An arginine on one strand of the target, with a glutamate and several nonpolar side chains nearby, was the landmark of this binding site. The target was an S1-like domain-containing protein from Cytomitobacter, and the binder was an antibody Fv. All structures were computed, and so was every judgment of whether a change strengthened, weakened or preserved binding; nothing was measured.

Target sequence: MSSTSIQFYGIVESICAGRIIVLLQEEVKTKTKVKENTRIAASLSGRIKNNKIRITIGDKVRLNVNSDNLQKGIIVFREK

Starting Fv: VH: EVQLQQSGPELVKPGASVKISCKASGYGVDYLIINWMKQSPEKSLEWIGEILLANGETTDNQKFKAKATLTVDKSSSTAYMQLKSLTSEDSAVYYCARDSLFYWGQGTSVTVSS VL: DIVLTQSPASLAVSLGQRATISCRASESVEYHGYDNLQWYQQKPGQPPKVLIYAASRLFSGVPARFSGSGSGTDFSLNIHPVEEDDIAMYFCQQSKKFPLTFGGGTKLEIK

Residues are numbered sequentially along each chain, not by an antibody scheme. Binder residues are marked heavy or light, and each variant was compared with the template, the best design up to that point.

In the starting model, the target's Arg19 formed a salt bridge with heavy Glu50 and lay against heavy Ile33. Heavy Tyr27 and Tyr31 met the region around target Arg39. The light chain covered target Ile15 through Gly18 and reached Leu44, Lys49, Thr56 and Ile57.

## Variant 1: heavy Asp99Glu

Binding was evaluated for heavy Asp99Glu, which was predicted to help. In CDR-H3, the aspartate had sat near the like charge of target Glu13. The glutamate, one methylene longer, lay against target Ser14 and Cys16, hydrogen-bonded to Ser14 and formed a salt bridge with Arg19. The extra reach may have eased the repulsion while offering the carboxylate better partners. This variant became the template.

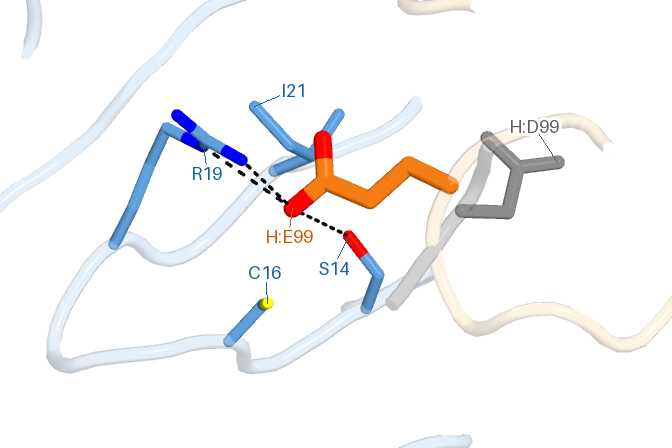
Heavy Asp99Glu beside target Ser14, Cys16, Arg19 and Ile21, with the old side chain gray, the new one orange and target residues blue. The close-ups each come from a single predicted structure, whose polar contacts are dashed; the description keeps to bonds found in a majority of the models.

## Variant 2: heavy Glu99Asn

The binder with heavy Glu99Asn roughly matched the template in predicted binding. Asparagine gave up the contacts with target Ser14, Cys16 and Arg19 and rested against Glu13. Since a neutral amide did about as well without the salt bridge, the earlier gain may have owed much to removing the short aspartate from beside Glu13. The template kept Glu99.

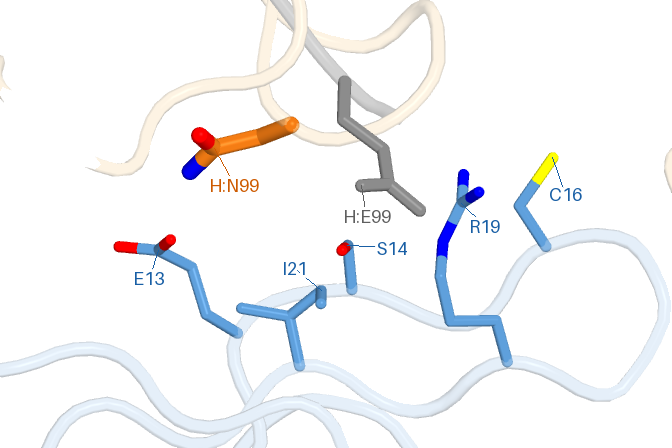
Heavy Glu99Asn with target Glu13, Ser14, Cys16, Arg19 and Ile21.

## Variant 3: light Ser95Val

Computed affinity after light Ser95Val stood below that of the template. This CDR-L3 residue kept its backbone hydrogen bond to the backbone of target Ala17 but lost contact with Cys16. Elsewhere, heavy Glu99 gained contacts with target Glu13 and Arg39, and heavy Ser100 bonded to the backbone of Ile15. The branched valine may have fitted poorly and shifted the interface, so added contacts did not mean a better design. Serine stayed.

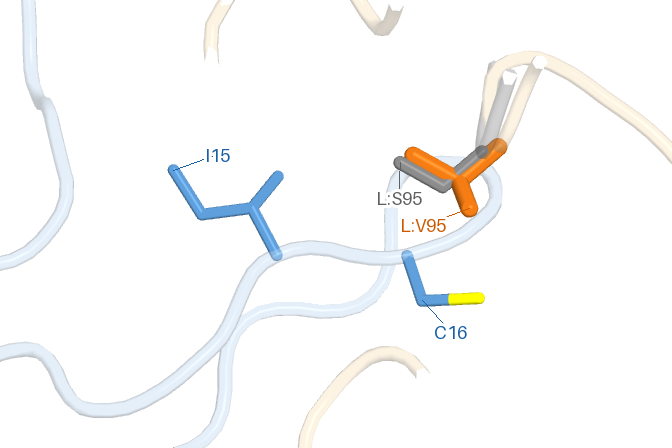
Light Ser95Val with target Ile15 and Cys16.

## Variant 4: light Ala54Leu

Light Ala54Leu, when placed in the template, seemed highly unfavorable to predicted binding. The CDR-L2 alanine had only grazed target Thr56, and with leucine the complex could no longer be modelled reliably. There may have been no room for a larger side chain, although no dependable structure was available to show this. The replacement was dropped.

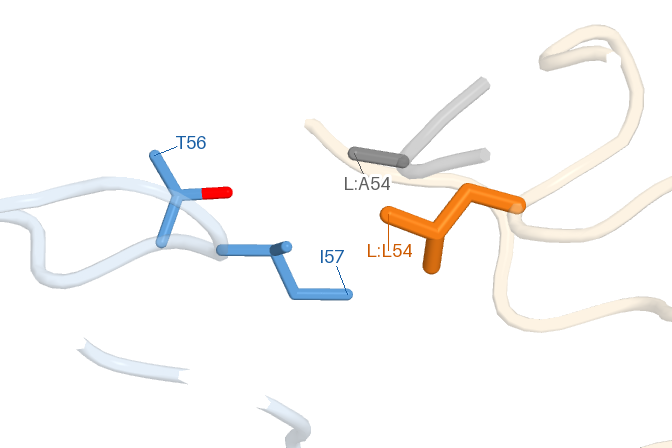
Light Ala54Leu with target Thr56 and Ile57.

## Variant 5: heavy Gly28Leu/Arg98Thr, light Asn36His/Ser95Lys

With heavy Gly28Leu/Arg98Thr and light Asn36His/Ser95Lys, the modelled complex seemed far more loosely bound. In the template, heavy Gly28 had skimmed target Asn37 and Arg39, and heavy Arg98 had sat near the like charge of Arg39. Light Asn36 had brushed target Ile15, while light Ser95 met Cys16 and Ala17. The variant gave no trustworthy binding arrangement, and the loss could not be assigned to any one replacement. None was kept.

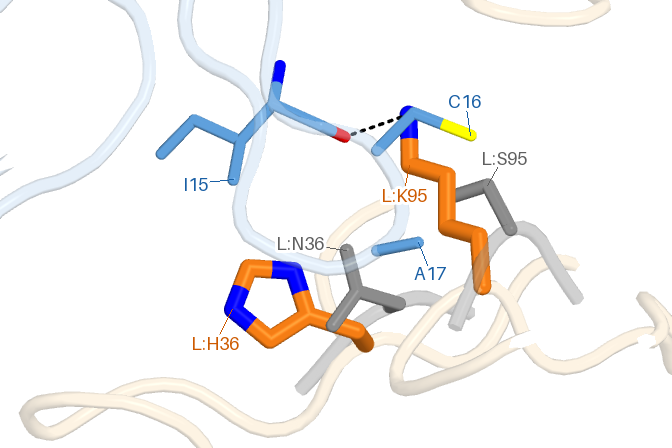
Light Ser95Lys and Asn36His with target Ile15, Cys16 and Ala17.

## Variant 6: light Tyr31Trp

Light Tyr31Trp was evaluated next and improved predicted binding. The CDR-L1 tyrosine had rested on target Gly18 alone, whereas tryptophan also reached Ile15, Ile20 and Leu44. Glycine has no side chain and lets a ring come close, and the aliphatic residues around it offer a nonpolar surface. The broader indole probably covered this patch more completely. The variant became the new template.

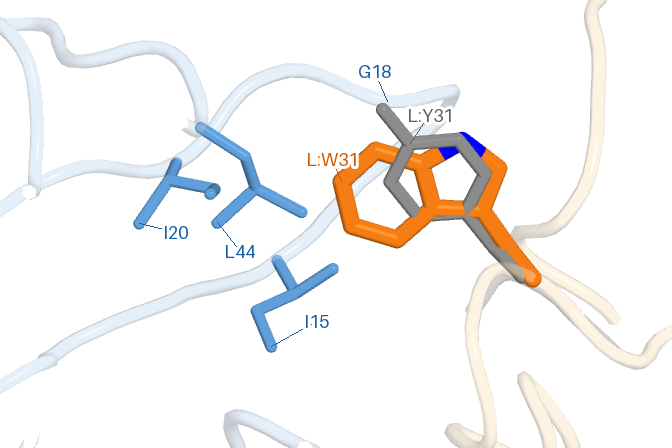
Light Tyr31Trp with target Ile15, Gly18, Ile20 and Leu44.

## Variant 7: heavy Gly28Asn/Asp30Glu/Ile33Val/Glu99Ala

The binder with heavy Gly28Asn/Asp30Glu/Ile33Val/Glu99Ala was predicted to underperform the template by a wide margin. Heavy Asn28 gained contact with target Asn37 and a hydrogen bond to Thr38, but heavy Glu30 found no lasting partner, and the shorter heavy Val33 hardly reached Arg19. Heavy Glu99, which in this template lay against target Ser14 and near Glu13, gave way to an alanine touching Glu13. Heavy Tyr31 also lost its hold on target Ile21 and Ala41.

Looser packing across the heavy chain may have outweighed the new hydrogen bond, though no single replacement could be blamed. The set was discarded.

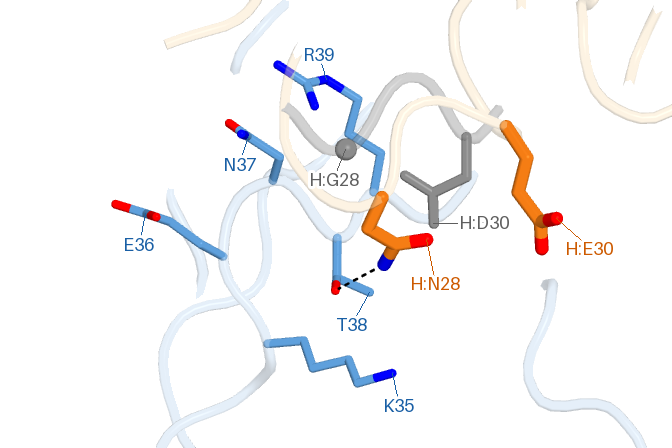
Heavy Gly28Asn and Asp30Glu with target Lys35, Glu36, Asn37, Thr38 and Arg39.

## Variant 8: light Gly33Gln

Predicted affinity after light Gly33Gln stood about level with that of the template. The CDR-L1 glycine had used its backbone to hydrogen-bond to target Arg54. Glutamine lost that bond but lay against Lys52 and Arg54, and the new contact plausibly made up for the old one. Glycine was retained.

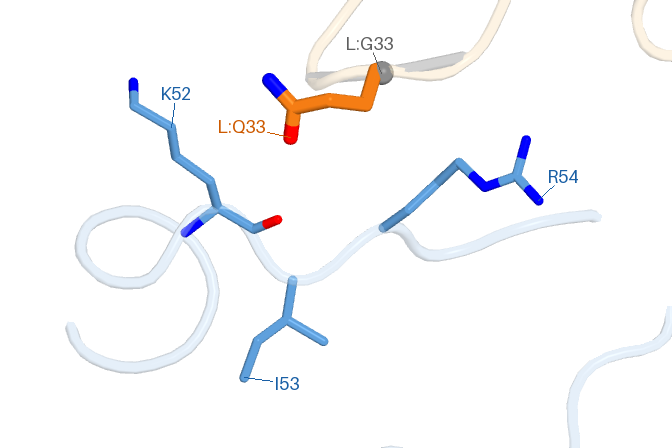
Light Gly33Gln with target Lys52, Ile53 and Arg54.

## Variant 9: light Trp31Val

Light Trp31Val appeared unfavorable to binding in the prediction. Valine made no persistent contact where tryptophan had covered target Ile15, Gly18, Ile20 and Leu44. Heavy Tyr27 also lost a backbone hydrogen bond to target Asn37. Read alongside the tyrosine result, this suggested that the position needed reach and area as well as nonpolar character. Tryptophan stayed.

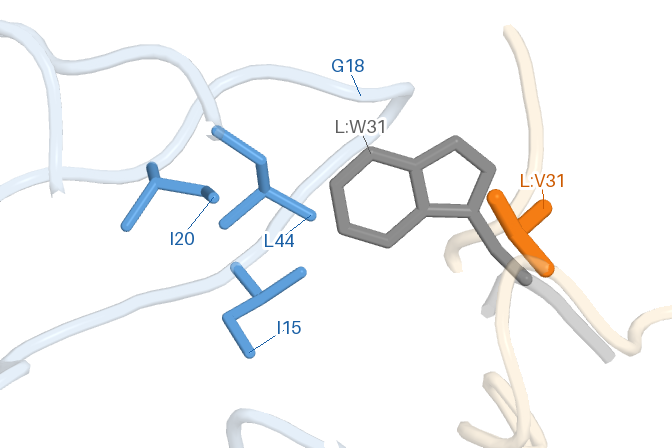
Light Trp31Val with target Ile15, Gly18, Ile20 and Leu44.

## Variant 10: light Ser95Glu

With light Ser95Glu, the computed complex seemed more loosely bound. Glutamate preserved both the contact with target Cys16 and the backbone bond to Ala17, so the local contacts did not explain the decline. Farther off, light Gly33 lost its bond to target Arg54. As with valine, a side chain larger than serine may have disturbed how the Fv sat on the target. The template was unchanged.

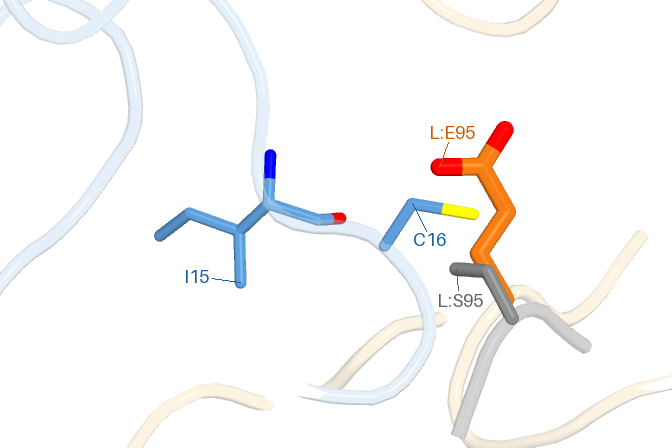
Light Ser95Glu with target Ile15 and Cys16.

## Variant 11: heavy Tyr27Trp

Heavy Tyr27Trp was computed to neither help nor hurt binding appreciably. By this stage the CDR-H1 tyrosine lay against target Asn37 and bonded to it through its backbone, while tryptophan only brushed Glu36 and Asn37. This polar loop apparently offered little for a larger ring to cover, and the lost contacts seemed to matter little. Tyrosine remained.

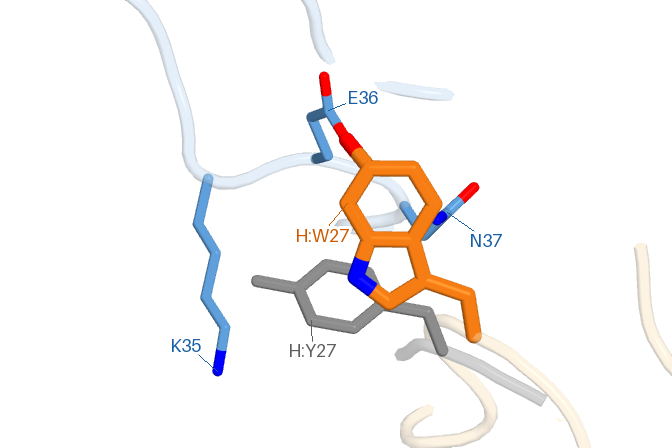
Heavy Tyr27Trp with target Lys35, Glu36 and Asn37.

## Variant 12: light His32Ser

The binder with light His32Ser fell short of the template in predicted binding. The CDR-L1 histidine had rested on target Leu44 and the helical Lys49, whereas serine made only glancing contact with Leu44 and Arg54. A flat ring can lie against leucine and the hydrocarbon stem of lysine, and serine was probably too small to do so. Histidine was kept.

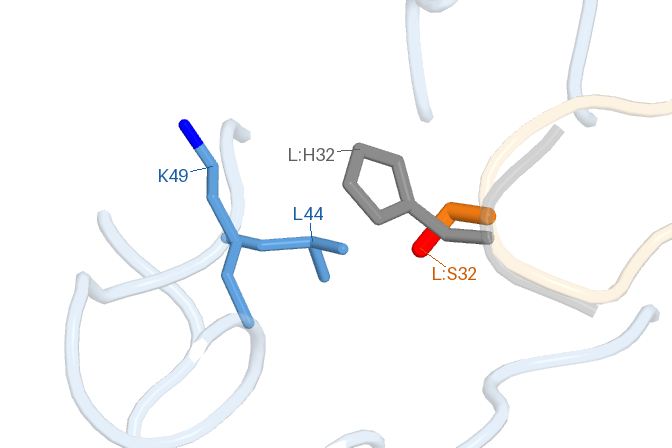
Light His32Ser with target Leu44 and Lys49.

## Variant 13: light Gly33Asp

Modelled affinity after light Gly33Asp stood below that of the template. An acid might seem suited to target Arg54, but the aspartate merely lay against it, with no salt bridge, and the backbone hydrogen bond disappeared. Unlike glutamine, it did not also reach Lys52, so it may have recovered too little of what was lost. Glycine again stayed.

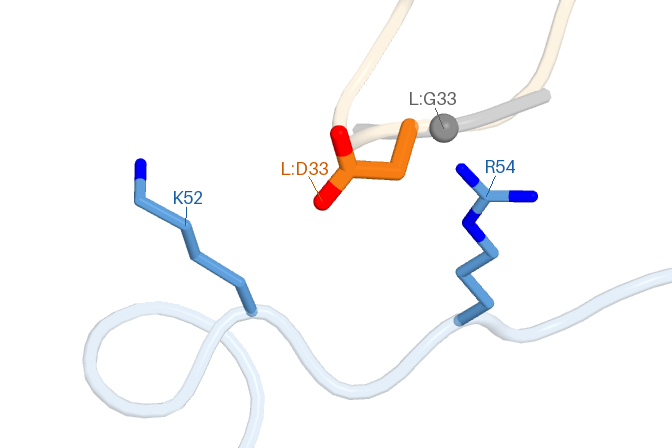
Light Gly33Asp with target Lys52 and Arg54.

## Variant 14: heavy Glu50Gln

Heavy Glu50Gln, when placed in the template, seemed largely inconsequential for predicted binding. The CDR-H2 salt bridge with target Arg19 became a hydrogen bond. Glutamine has nearly the same shape as glutamate, so a well-placed polar partner appeared sufficient here, even without a charge. The template kept Glu50.

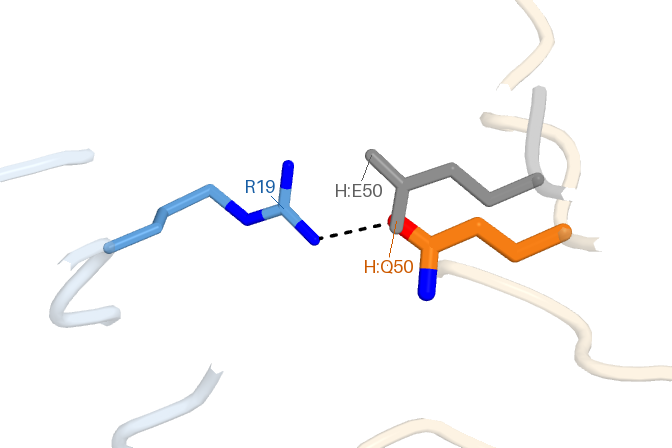
Heavy Glu50Gln with target Arg19.

## Variant 15: heavy Gly28Ser/Val29Leu/Ser100Pro, light Arg57Glu

With heavy Gly28Ser/Val29Leu/Ser100Pro and light Arg57Glu, the modelled complex seemed more tightly bound. Heavy Ser28 lay against target Asn37 and hydrogen-bonded to its backbone, where glycine had made only faint contact. Heavy Pro100 settled against target Glu13 and Ser14, whereas serine had just grazed Ser14. Heavy position 29 had no consistent target contact before or after, and light Glu57 gave up the arginine's marginal contact with target Thr56 and Ile57.

Heavy Glu99 also regained its hydrogen bond to target Ser14, while heavy Tyr27 lost its bond to Asn37. The serine and proline offered plausible explanations, but this variant could not separate the contributions. The whole set entered the template.

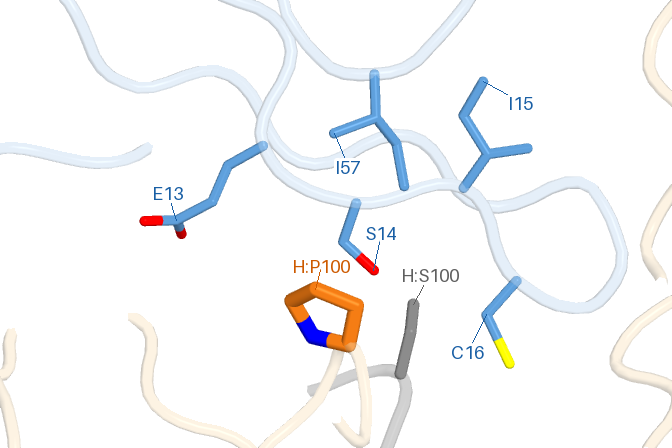
Heavy Ser100Pro with target Glu13, Ser14, Ile15, Cys16 and Ile57.

## Variant 16: heavy Pro100Asn

Binding was evaluated for heavy Pro100Asn, which was predicted to hurt. Asparagine made a hydrogen bond to the backbone of target Glu13 but lost the proline's close fit against Glu13 and Ser14. The neighboring heavy Glu99 lost both its packing and its hydrogen bond with Ser14. Proline restricts the backbone and may have held CDR-H3 in a shape that served both residues. It was retained.

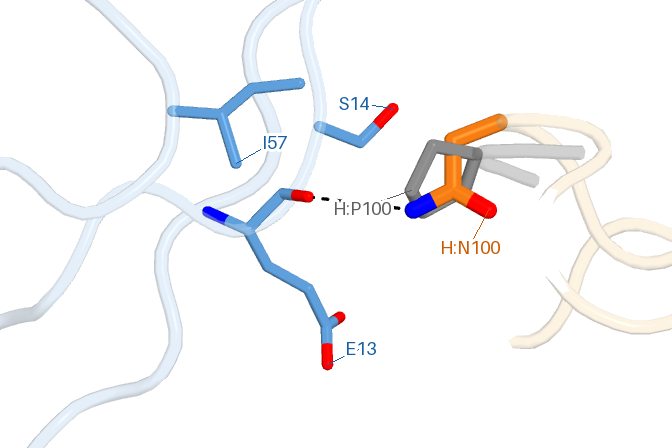
Heavy Pro100Asn with target Glu13, Ser14 and Ile57.

## Variant 17: light Phe59Ala

The binder with light Phe59Ala was predicted to perform about as well as the template. Neither side chain at this CDR-L2 position stayed in contact with the target, which probably explained why removing a whole ring mattered so little. Phenylalanine was left in place.

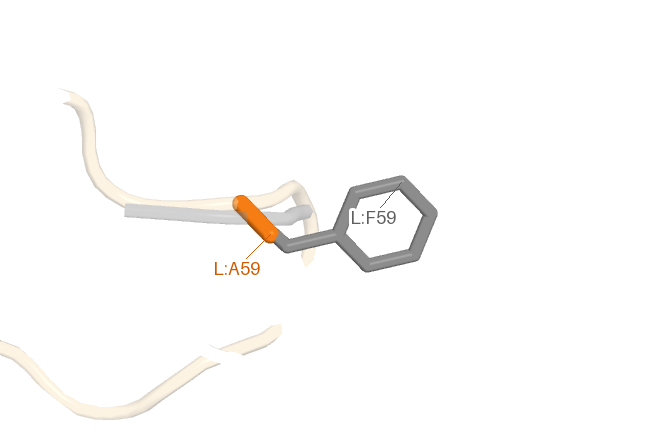
Light Phe59Ala, with no target residue close enough to be drawn.

## The resulting design

The best design overall was variant 15, which carried heavy Gly28Ser/Val29Leu/Asp99Glu/Ser100Pro and light Tyr31Trp/Arg57Glu. It was predicted to bind far better than the starting Fv, with moderate confidence in the modelled interface.

Final Fv: VH: EVQLQQSGPELVKPGASVKISCKASGYSLDYLIINWMKQSPEKSLEWIGEILLANGETTDNQKFKAKATLTVDKSSSTAYMQLKSLTSEDSAVYYCAREPLFYWGQGTSVTVSS VL: DIVLTQSPASLAVSLGQRATISCRASESVEWHGYDNLQWYQQKPGQPPKVLIYAASELFSGVPARFSGSGSGTDFSLNIHPVEEDDIAMYFCQQSKKFPLTFGGGTKLEIK

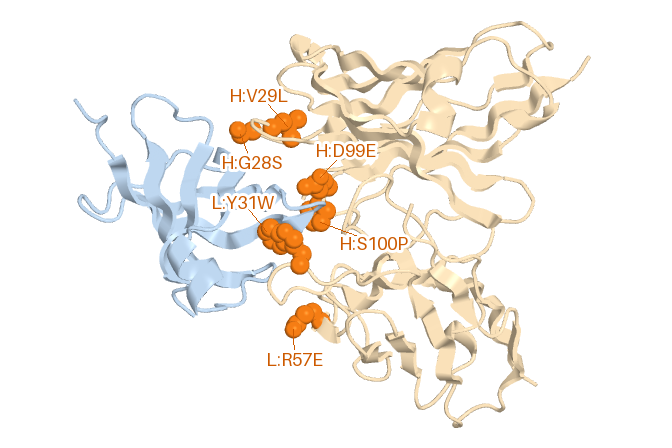
The whole final complex, with the target pale blue, the binder pale orange and the side chains that differ from the start as orange spheres.

On the light chain, the predictions favored a broad aromatic at position 31 over target Ile15, Gly18, Ile20 and Leu44, with histidine at 32 against Leu44 and Lys49. They favored glycine at 33, where glutamine was tolerated, and small residues at 54 and 95. Light Tyr34 and Tyr53 on target Ile57, and light Phe98 and Leu100 on Cys16, completed this surface but were never varied.

On the heavy chain, the predictions favored glutamate or asparagine over aspartate at 99, followed by proline against target Glu13 and Ser14. Target Arg19 accepted either an acid or an amide at heavy 50. Heavy Ser28 bonded to target Asn37, heavy Tyr31 covered Ile21, Arg39 and Ala41, heavy Ile33 met Arg19, and heavy Arg98 paired with Glu13, although none was tested alone. The changes to avoid, by these predictions, were shrinking light 31 or 32, enlarging light 54 or 95, placing aspartate at light 33, and trading the proline's fit at heavy 100 for asparagine's hydrogen bond.